Engineer: The target is cerato-platanin from Boletales: MMKFSFSLFSLLSLAVLASSQTTTQTLSYDTTYDDSSEPLANLACSDGVYGLETKGYTTLGDLPTYPNVGGVYTVTGWDSPACGTCYNVTYGTTSVLILAVDVSQEGFNVAEASMNTLTGNLATELGRINVQSTQVDASYCGISA

The starting antibody Fv is: VH: QVQLQESGPGLVKPSETLSLTCTVSGFSIKNFRMHWVRQAPGKGLEWLGVINNRGNTKYNTPFTSRLTISVDTSKNQFSLKLSSVTAADTAVYYCARTFLTLFDHWGQGTLVTVSS VL: EIVLTQSPDFQSVTPKEKVTITCRASQSIEDLLHWYQQKPDQSPKLLIKHASTRASGIPSRFSGSGSGTDFTLTINSLEAEDAATYYCQQIYSVLRTFGQGTKLEIK

Structure prediction before any mutation:
């Protein structure tokens, strides 16, 4: 059975690739990411092979998960390999899919609207929270390879 | 109508700083990444670097110690300073913008000659 | 640094002929390559984006192909105004590079 059938091997490989560790991260907001007209040209995930302009997106509002977008700690600079990665972010019983579009010095820095969804409209009151984060395949955020 | 125009001295002495300004009209510089590209006489195009409206820059590797690109969004301008020039820096200097990775508009270019 | 090597450096061509220009990358750049045309004393003009897509307003005699490391610009039925220098550019890296150029002359 370790030499599993062709279809079992494919399913096992997909499950292993889709699996990632859940971590505790901080999350804050920046209203720059609420602006649907904000050009990607101003962000780290803009041009280059990993950039979102290279995939044909122009502004934050063009992105499939907008306004659930922001800076993520895995994005270390311009055209980081972590650009366009997707995270299932959970606060209490609420989860949102966050698309990485920019750098963050610590944890997540997302649209205020996204933090309001996570917190039940308490983004400005709380300012910064702890969330559970799991990286998922980019397709969950509507980004094709 | 989108226009880019380079301006600055056409003659610079060796060891001095080459300084150019690009003035744009027909669009707001704050919505685009802006680039400098040069072309030595009879030679090919050489990309120098890029700046966005937040002042973040990326420079071609040979120029990282000598090149400064800056932006003034209130004047719709961005600039180039290249220090410690030699005759090898004699070139036509273009400013250009990118949209969706494409250089879609260029200035007409300005020749800068480095000569004693 | 991603190096782009064009071939040929120069070509003297007769109107109506088919012209082929190649660009080879030092590593795979997927289809992340643009072609530019530069006429004498002019700034460059975009011809082909993403290896194969003509830019707006570019005549159908221009076409591009390739991916990975090997790219081709083709001019079917060359016209006199096509006398220019042609450059490939990679956009795989934020540190953009151009090929050294291919100059086409008439006759």
């Amino acid at each position: 059975m370790m030499k599993f059938s062709f279809s079992l091997f494919s399913l096992l490989s997909l499950a292993v690739l889709a699996s990632s560790q859940t971590t505790t991260q901080t999350l804050s907001y920046d209203t720059t990411y609420d602006d649907s007209s904000e050009p990607l040209a101003n962000l780290a995930c803009s041009d280059g092979v990993y950039g979102l302009e290279t995939k044909g997106y122009t502004t934050l509002g063009d992105l499939p998960t907008y306004p659930n977008v922001g800076g993520v700690y895995t994005v270390t600079g311009w055209d980081s390999p972590a650009c366009g990665t997707c995270y299932n972010v959970t606060y209490g019983t609420t989860s949102v899919l966050i698309l990485a579009v920019d750098v963050s010095q610590e944890g997540f820095n997302v649209a205020e609207a996204s933090m309001n969804t996570l917190t039940g409209n308490l983004a400005t009151e709380l300012g910064r929270i702890n969330v559970q984060s799991t990286q998922v395949d980019a397709s969950y955020c509507g980004i094709s390879a | 109508q989108v226009q880019l125009q380079e301006s600055g001295p056409g003659l610079v002495k060796p060891s001095e700083t080459l300084s150019l300004t690009c003035t744009v009209s027909g669009f707001s510089i704050k919505n685009f990444r802006m680039h400098w590209v040069r072309q030595a006489p009879g030679k090919g195009l050489e990309w120098l670097g890029v700046i966005n409206n937040r002042g973040n820059t990326k420079y071609n590797t040979p120029f990282t110690s000598r090149l400064t690109i800056s932006v003034d969004t209130s004047k719709n301008q961005f600039s180039l300073k290249l220090s410690s020039v030699t005759a090898a820096d004699t070139a036509v200097y273009y400013c250009a913008r990118t949209f969706l990775t494409l250089f879609d508009h260029w200035g007409q270019g300005t020749l800068v000659t480095v000569s004693s | 640094e991603i190096v782009l090597t064009q071939s040929p450096d120069f070509q003297s061509v007769t109107p109506k002929e088919k012209v082929t220009i190649t660009c080879r990358a030092s590593q795979s750049i997927e289809d992340l390559l643009h072609w530019y045309q530069q006429k004498p004393d002019q700034s460059p003009k975009l011809l082909i984006k993403h290896a194969s897509t003509r830019a707006s307003g570019i005549p159908s005699r221009f076409s591009g192909s390739g991916s990975g490391t090997d790219f081709t610009l083709t001019i079917n039925s060359l016209e006199a105004e096509d006398a220019a220098t042609y450059y490939c550019q990679q956009i795989y890296s934020v540190l953009r590079t151009f090929g050294q150029g291919t100059k086409l002359e008439i006759k």

Where does it sit?

Analyst: On target loops spanning L43 to V49, G56 to T58 and W78 to D79, plus P39, D102 and the helical residues A41, N42, E53 and T54. Numbering is sequential along each chain. All structures and outcomes here are computed predictions, unverified by measurement.

Engineer: With that design as the template, would light-chain V94N hurt its grip?

Analyst: Yes, predicted binding weakens greatly. This CDR-L3 valine rests against target D47, W78 and D79, and with asparagine the complex cannot be placed reliably. A polar amide may suit the tryptophan's surface poorly.

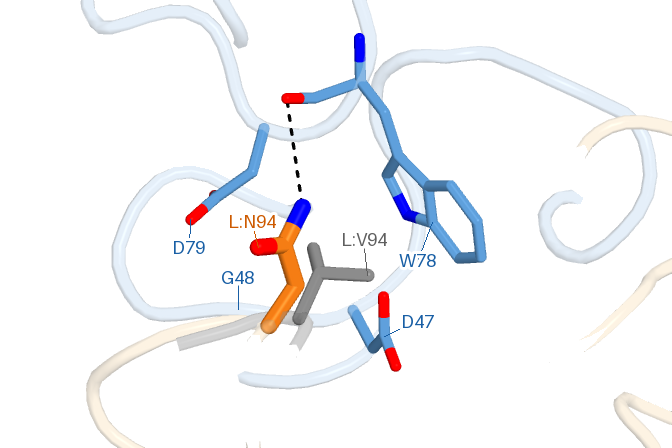
Light-chain V94N, with the old side chain gray, the new one orange, and target D47, G48, W78 and D79 blue. Each close-up shows one of several predicted models, with close polar atoms joined by dashes; the text follows the consensus of the predictions, so the two can differ.

Engineer: Gain, loss or no change from light-chain I91V?

Analyst: A large predicted loss. The CDR-L3 isoleucine only grazes target G48, V49 and T54, yet valine leaves the binding geometry uncertain. Such light contacts don't explain that; perhaps isoleucine supports the loop's shape.

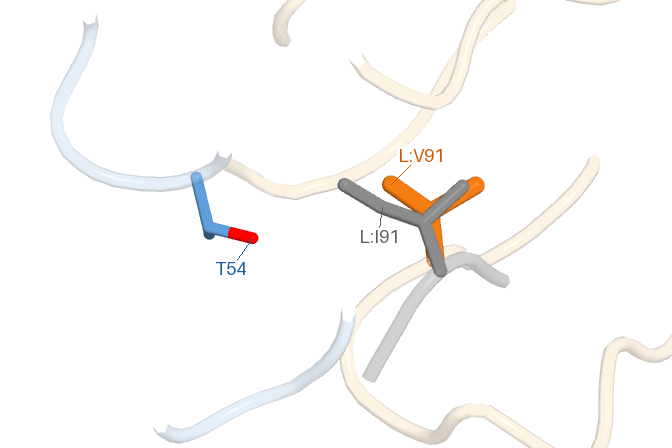
Light-chain I91V beside target T54.

Engineer: Should I prioritize heavy-chain N56D?

Analyst: Yes, predicted binding rises, and this becomes the template. In CDR-H2, asparagine skims target W78, whereas aspartate settles against it. The closer fit may contribute, though it is thin evidence for a cause.

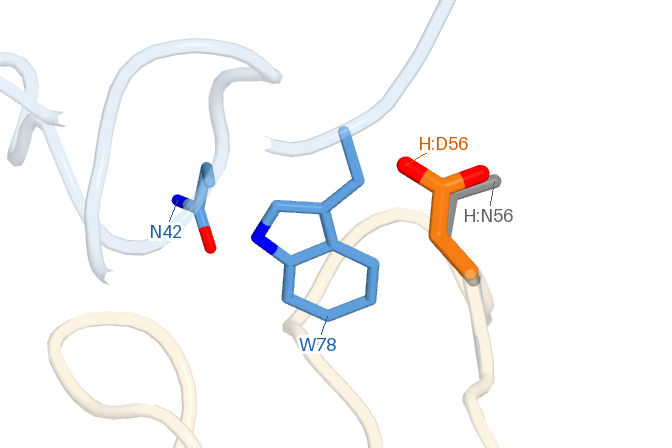
Heavy-chain N56D with target N42 and W78.

Engineer: Would heavy-chain F32Y help or hurt?

Analyst: Neither, in the prediction, so phenylalanine stays. Both rings merely brush target A41 from CDR-H1, and the added hydroxyl finds no partner on the target.

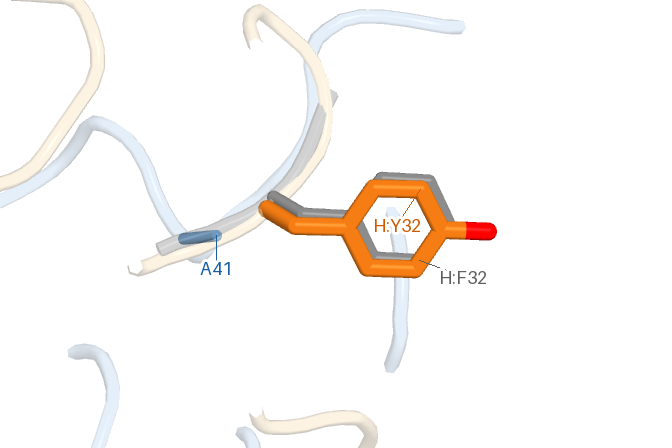
Heavy-chain F32Y near target A41.

Engineer: Is heavy-chain D56M a poorer binder than the template?

Analyst: No, it is predicted to be about equivalent, and aspartate stays. Methionine also lies against target W78, which suggests that this position doesn't require a negative charge.

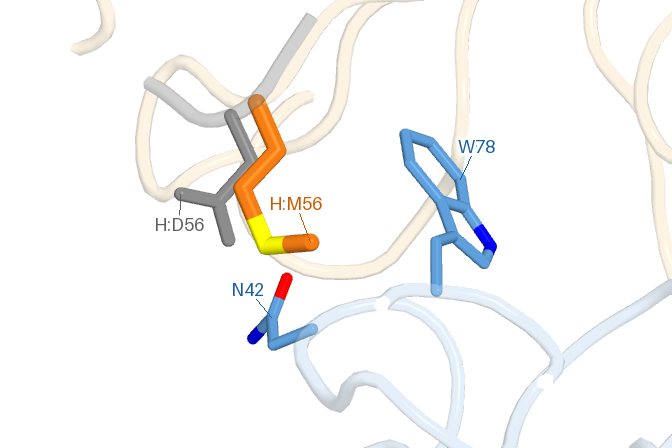
Heavy-chain D56M with target N42 and W78.

Engineer: Would heavy-chain V50I loosen the grip?

Analyst: Yes, modelled binding falls sharply. The larger CDR-H2 side chain presses on target W78, which valine only brushes. Heavy-chain R33 loses its packing on target D47 and its salt bridge to E53, while heavy-chain R33 and N53 gain hydrogen bonds to the target's L43 backbone and N42, respectively. The extra bulk may push the surrounding interface out of its preferred fit.

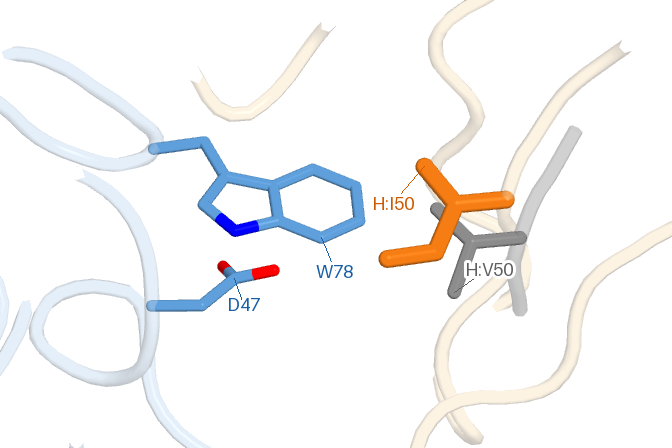
Heavy-chain V50I with target D47 and W78.

Engineer: Gain, loss or no change from heavy-chain L100Y?

Analyst: A large computed loss. Leucine in CDR-H3 lies across target E53, G56 and T58, while tyrosine keeps only T58. Other contacts go too: heavy-chain K30's backbone hydrogen bond to target N42, heavy-chain T101 against target T54, and light-chain L32 against target V49. The ring is probably too bulky and shifts the antibody.

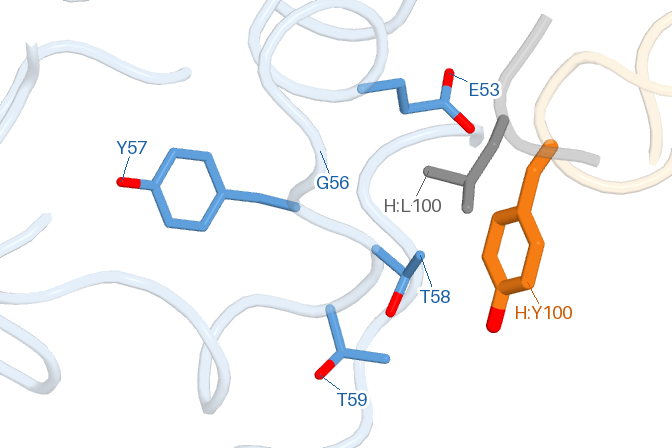
Heavy-chain L100Y with target E53 and G56 to T59.

Engineer: Should I prioritize light-chain Y92L?

Analyst: No, expected binding drops steeply. The CDR-L3 tyrosine nestles against target V49, and their backbones share a hydrogen bond. The leucine variant yields no trustworthy arrangement. Leucine has the same backbone groups, so the ring may be what holds them in position.

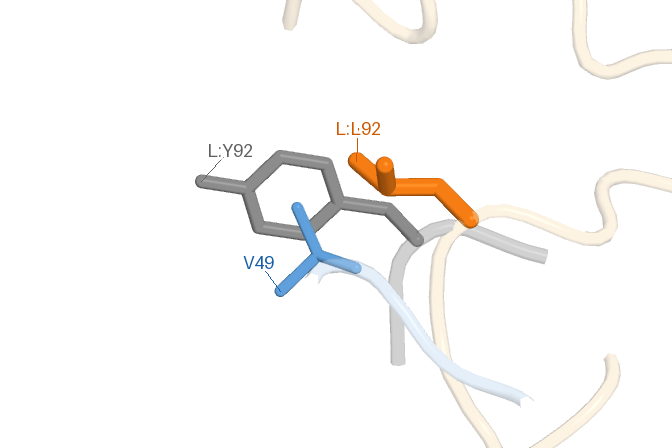
Light-chain Y92L beside target V49.

Engineer: Would heavy-chain N53G help or hurt?

Analyst: It is predicted to help, and joins heavy-chain N56D in the template. Both residues hydrogen-bond to target N42 through the CDR-H2 backbone, so the contacts don't explain the gain. Glycine permits backbone angles that other residues resist, which might relax the loop.

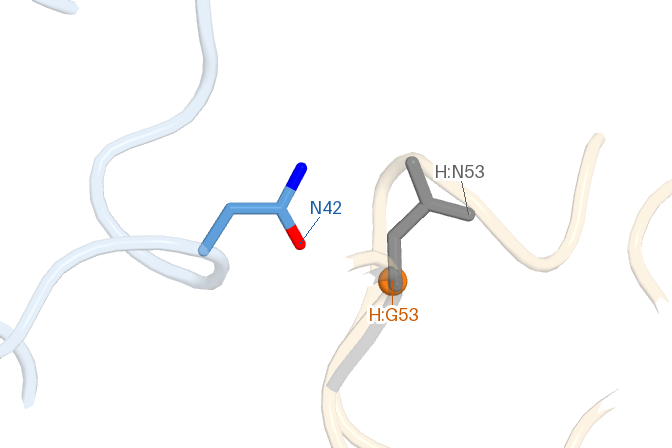
Heavy-chain N53G beside target N42.

Engineer: Is heavy-chain R33K a poorer binder than that template?

Analyst: No, it is predicted to be better, and the mutation is carried forward. Arginine in CDR-H1 forms salt bridges with target D47 and E53. Lysine gives those up but keeps the hydrogen bond to target S46 and the packing against D47 and W78. At target A41, a hydrogen bond to the backbone replaces packing. The slimmer tip may fit well enough to outweigh the lost charge pairing.

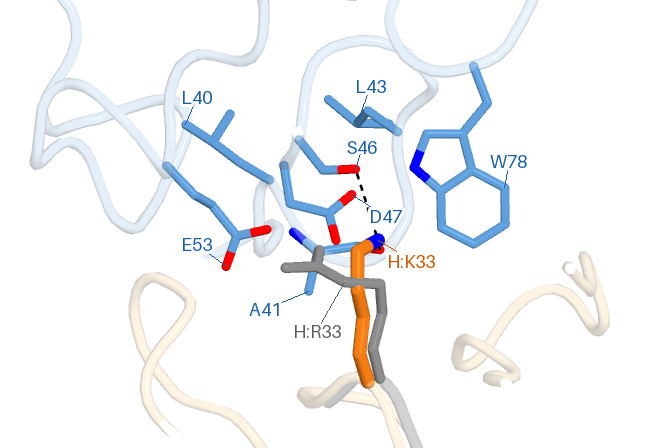
Heavy-chain R33K among target A41, S46, D47, E53 and W78.

Engineer: Would heavy-chain T57W hurt the grip?

Analyst: No, predicted binding holds steady, and threonine stays. Either residue hardly reaches target W78 from CDR-H2, so the added bulk probably points away from the interface.

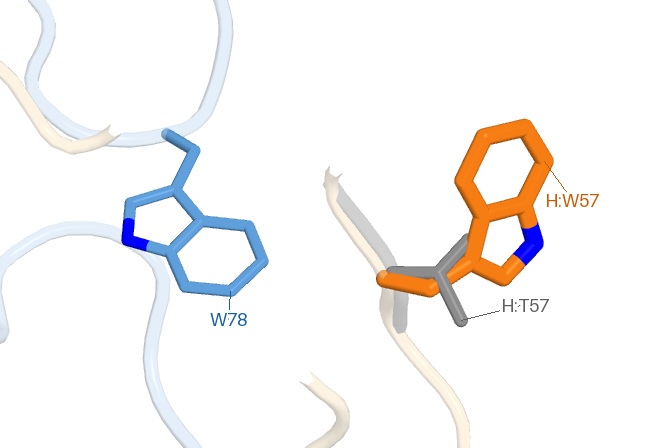
Heavy-chain T57W near target W78.

Engineer: Gain, loss or no change from heavy-chain L100S?

Analyst: Essentially no predicted change, so leucine stays. In this template, leucine rests on target E53 and G56. Serine only grazes E53, and heavy-chain T101 loses its packing against target T54. Those contacts look dispensable, which supports bulk as the problem in the tyrosine step at this position.

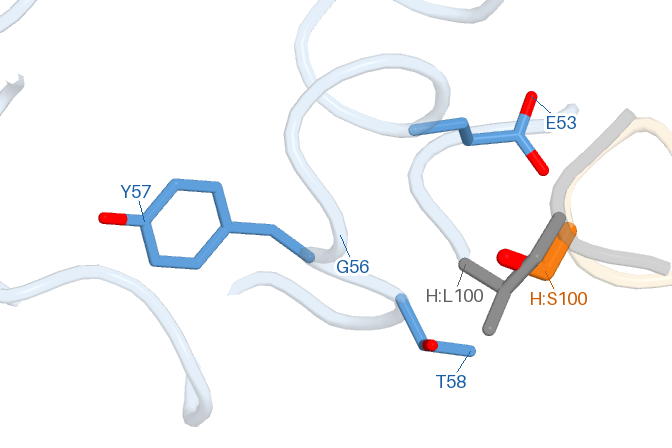
Heavy-chain L100S with target E53, G56, Y57 and T58.

Engineer: Should I prioritize heavy-chain T57S?

Analyst: No particular reason; computed binding is about the same, and the template stands. Serine skims target W78 as threonine does. Heavy-chain D56 stops packing against that tryptophan at no evident cost, so this contact alone probably doesn't account for aspartate's earlier gain.

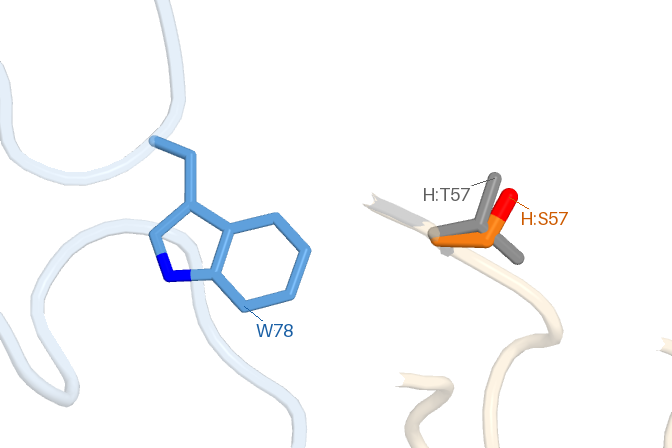
Heavy-chain T57S near target W78.

Engineer: Would heavy-chain N31D help or hurt?

Analyst: Neither, really, by prediction, so asparagine stays. Both CDR-H1 residues lean on target P39. Heavy-chain K33 gains a salt bridge to target D47 without a clear benefit, again suggesting that charge pairing matters less than fit at position 33.

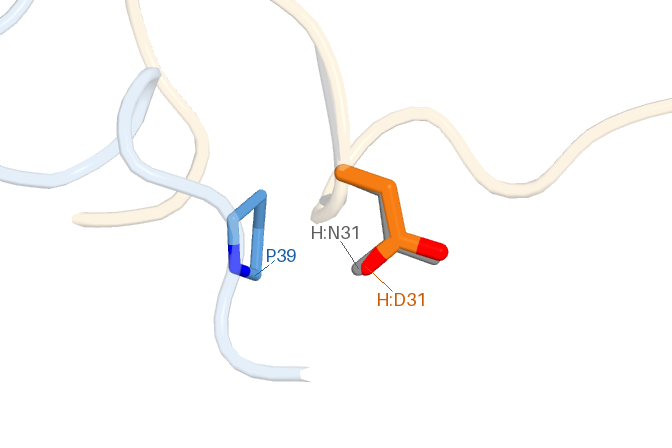
Heavy-chain N31D beside target P39.

Engineer: Which design is best overall?

Analyst: Heavy-chain R33K/N53G/N56D with the original light chain. Its interface is modelled with confidence, and it is predicted to bind far better than the start: VH: QVQLQESGPGLVKPSETLSLTCTVSGFSIKNFKMHWVRQAPGKGLEWLGVINGRGDTKYNTPFTSRLTISVDTSKNQFSLKLSSVTAADTAVYYCARTFLTLFDHWGQGTLVTVSS VL: EIVLTQSPDFQSVTPKEKVTITCRASQSIEDLLHWYQQKPDQSPKLLIKHASTRASGIPSRFSGSGSGTDFTLTINSLEAEDAATYYCQQIYSVLRTFGQGTKLEIK

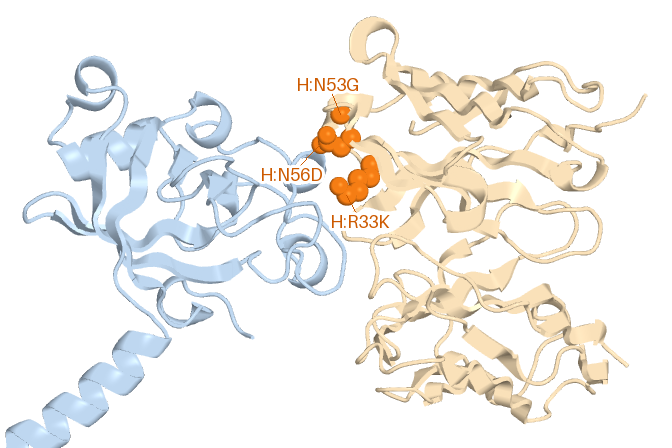
The whole complex, with the target pale blue, the antibody pale orange and heavy-chain R33K/N53G/N56D as orange spheres.

Engineer: What does this target want from a binder?

Analyst: The predictions favor a close, uncrowded fit around target D47 and W78. Heavy-chain K33 and light-chain V94 touch both, light-chain R96 pairs with the aspartate, and heavy-chain V50, D56 and K58 line the tryptophan. On the heavy chain, lysine is preferred to arginine at 33, and aspartate or methionine serves at 56.

Target N42 is held by the backbones of heavy-chain K30 and G53, with glycine favored over asparagine at 53. Heavy-chain R54 also contacts it and forms a salt bridge to target D102. Around target V49, the predictions favor keeping light-chain I91 and the aromatic Y92.

They disfavor polar asparagine at light-chain 94, smaller aliphatic replacements at light-chain 91 and 92, and extra bulk at heavy-chain 50 and 100. Serine at heavy-chain 100 and the mutations tried at heavy-chain 31, 32 and 57 are tolerated but bring no predicted gain.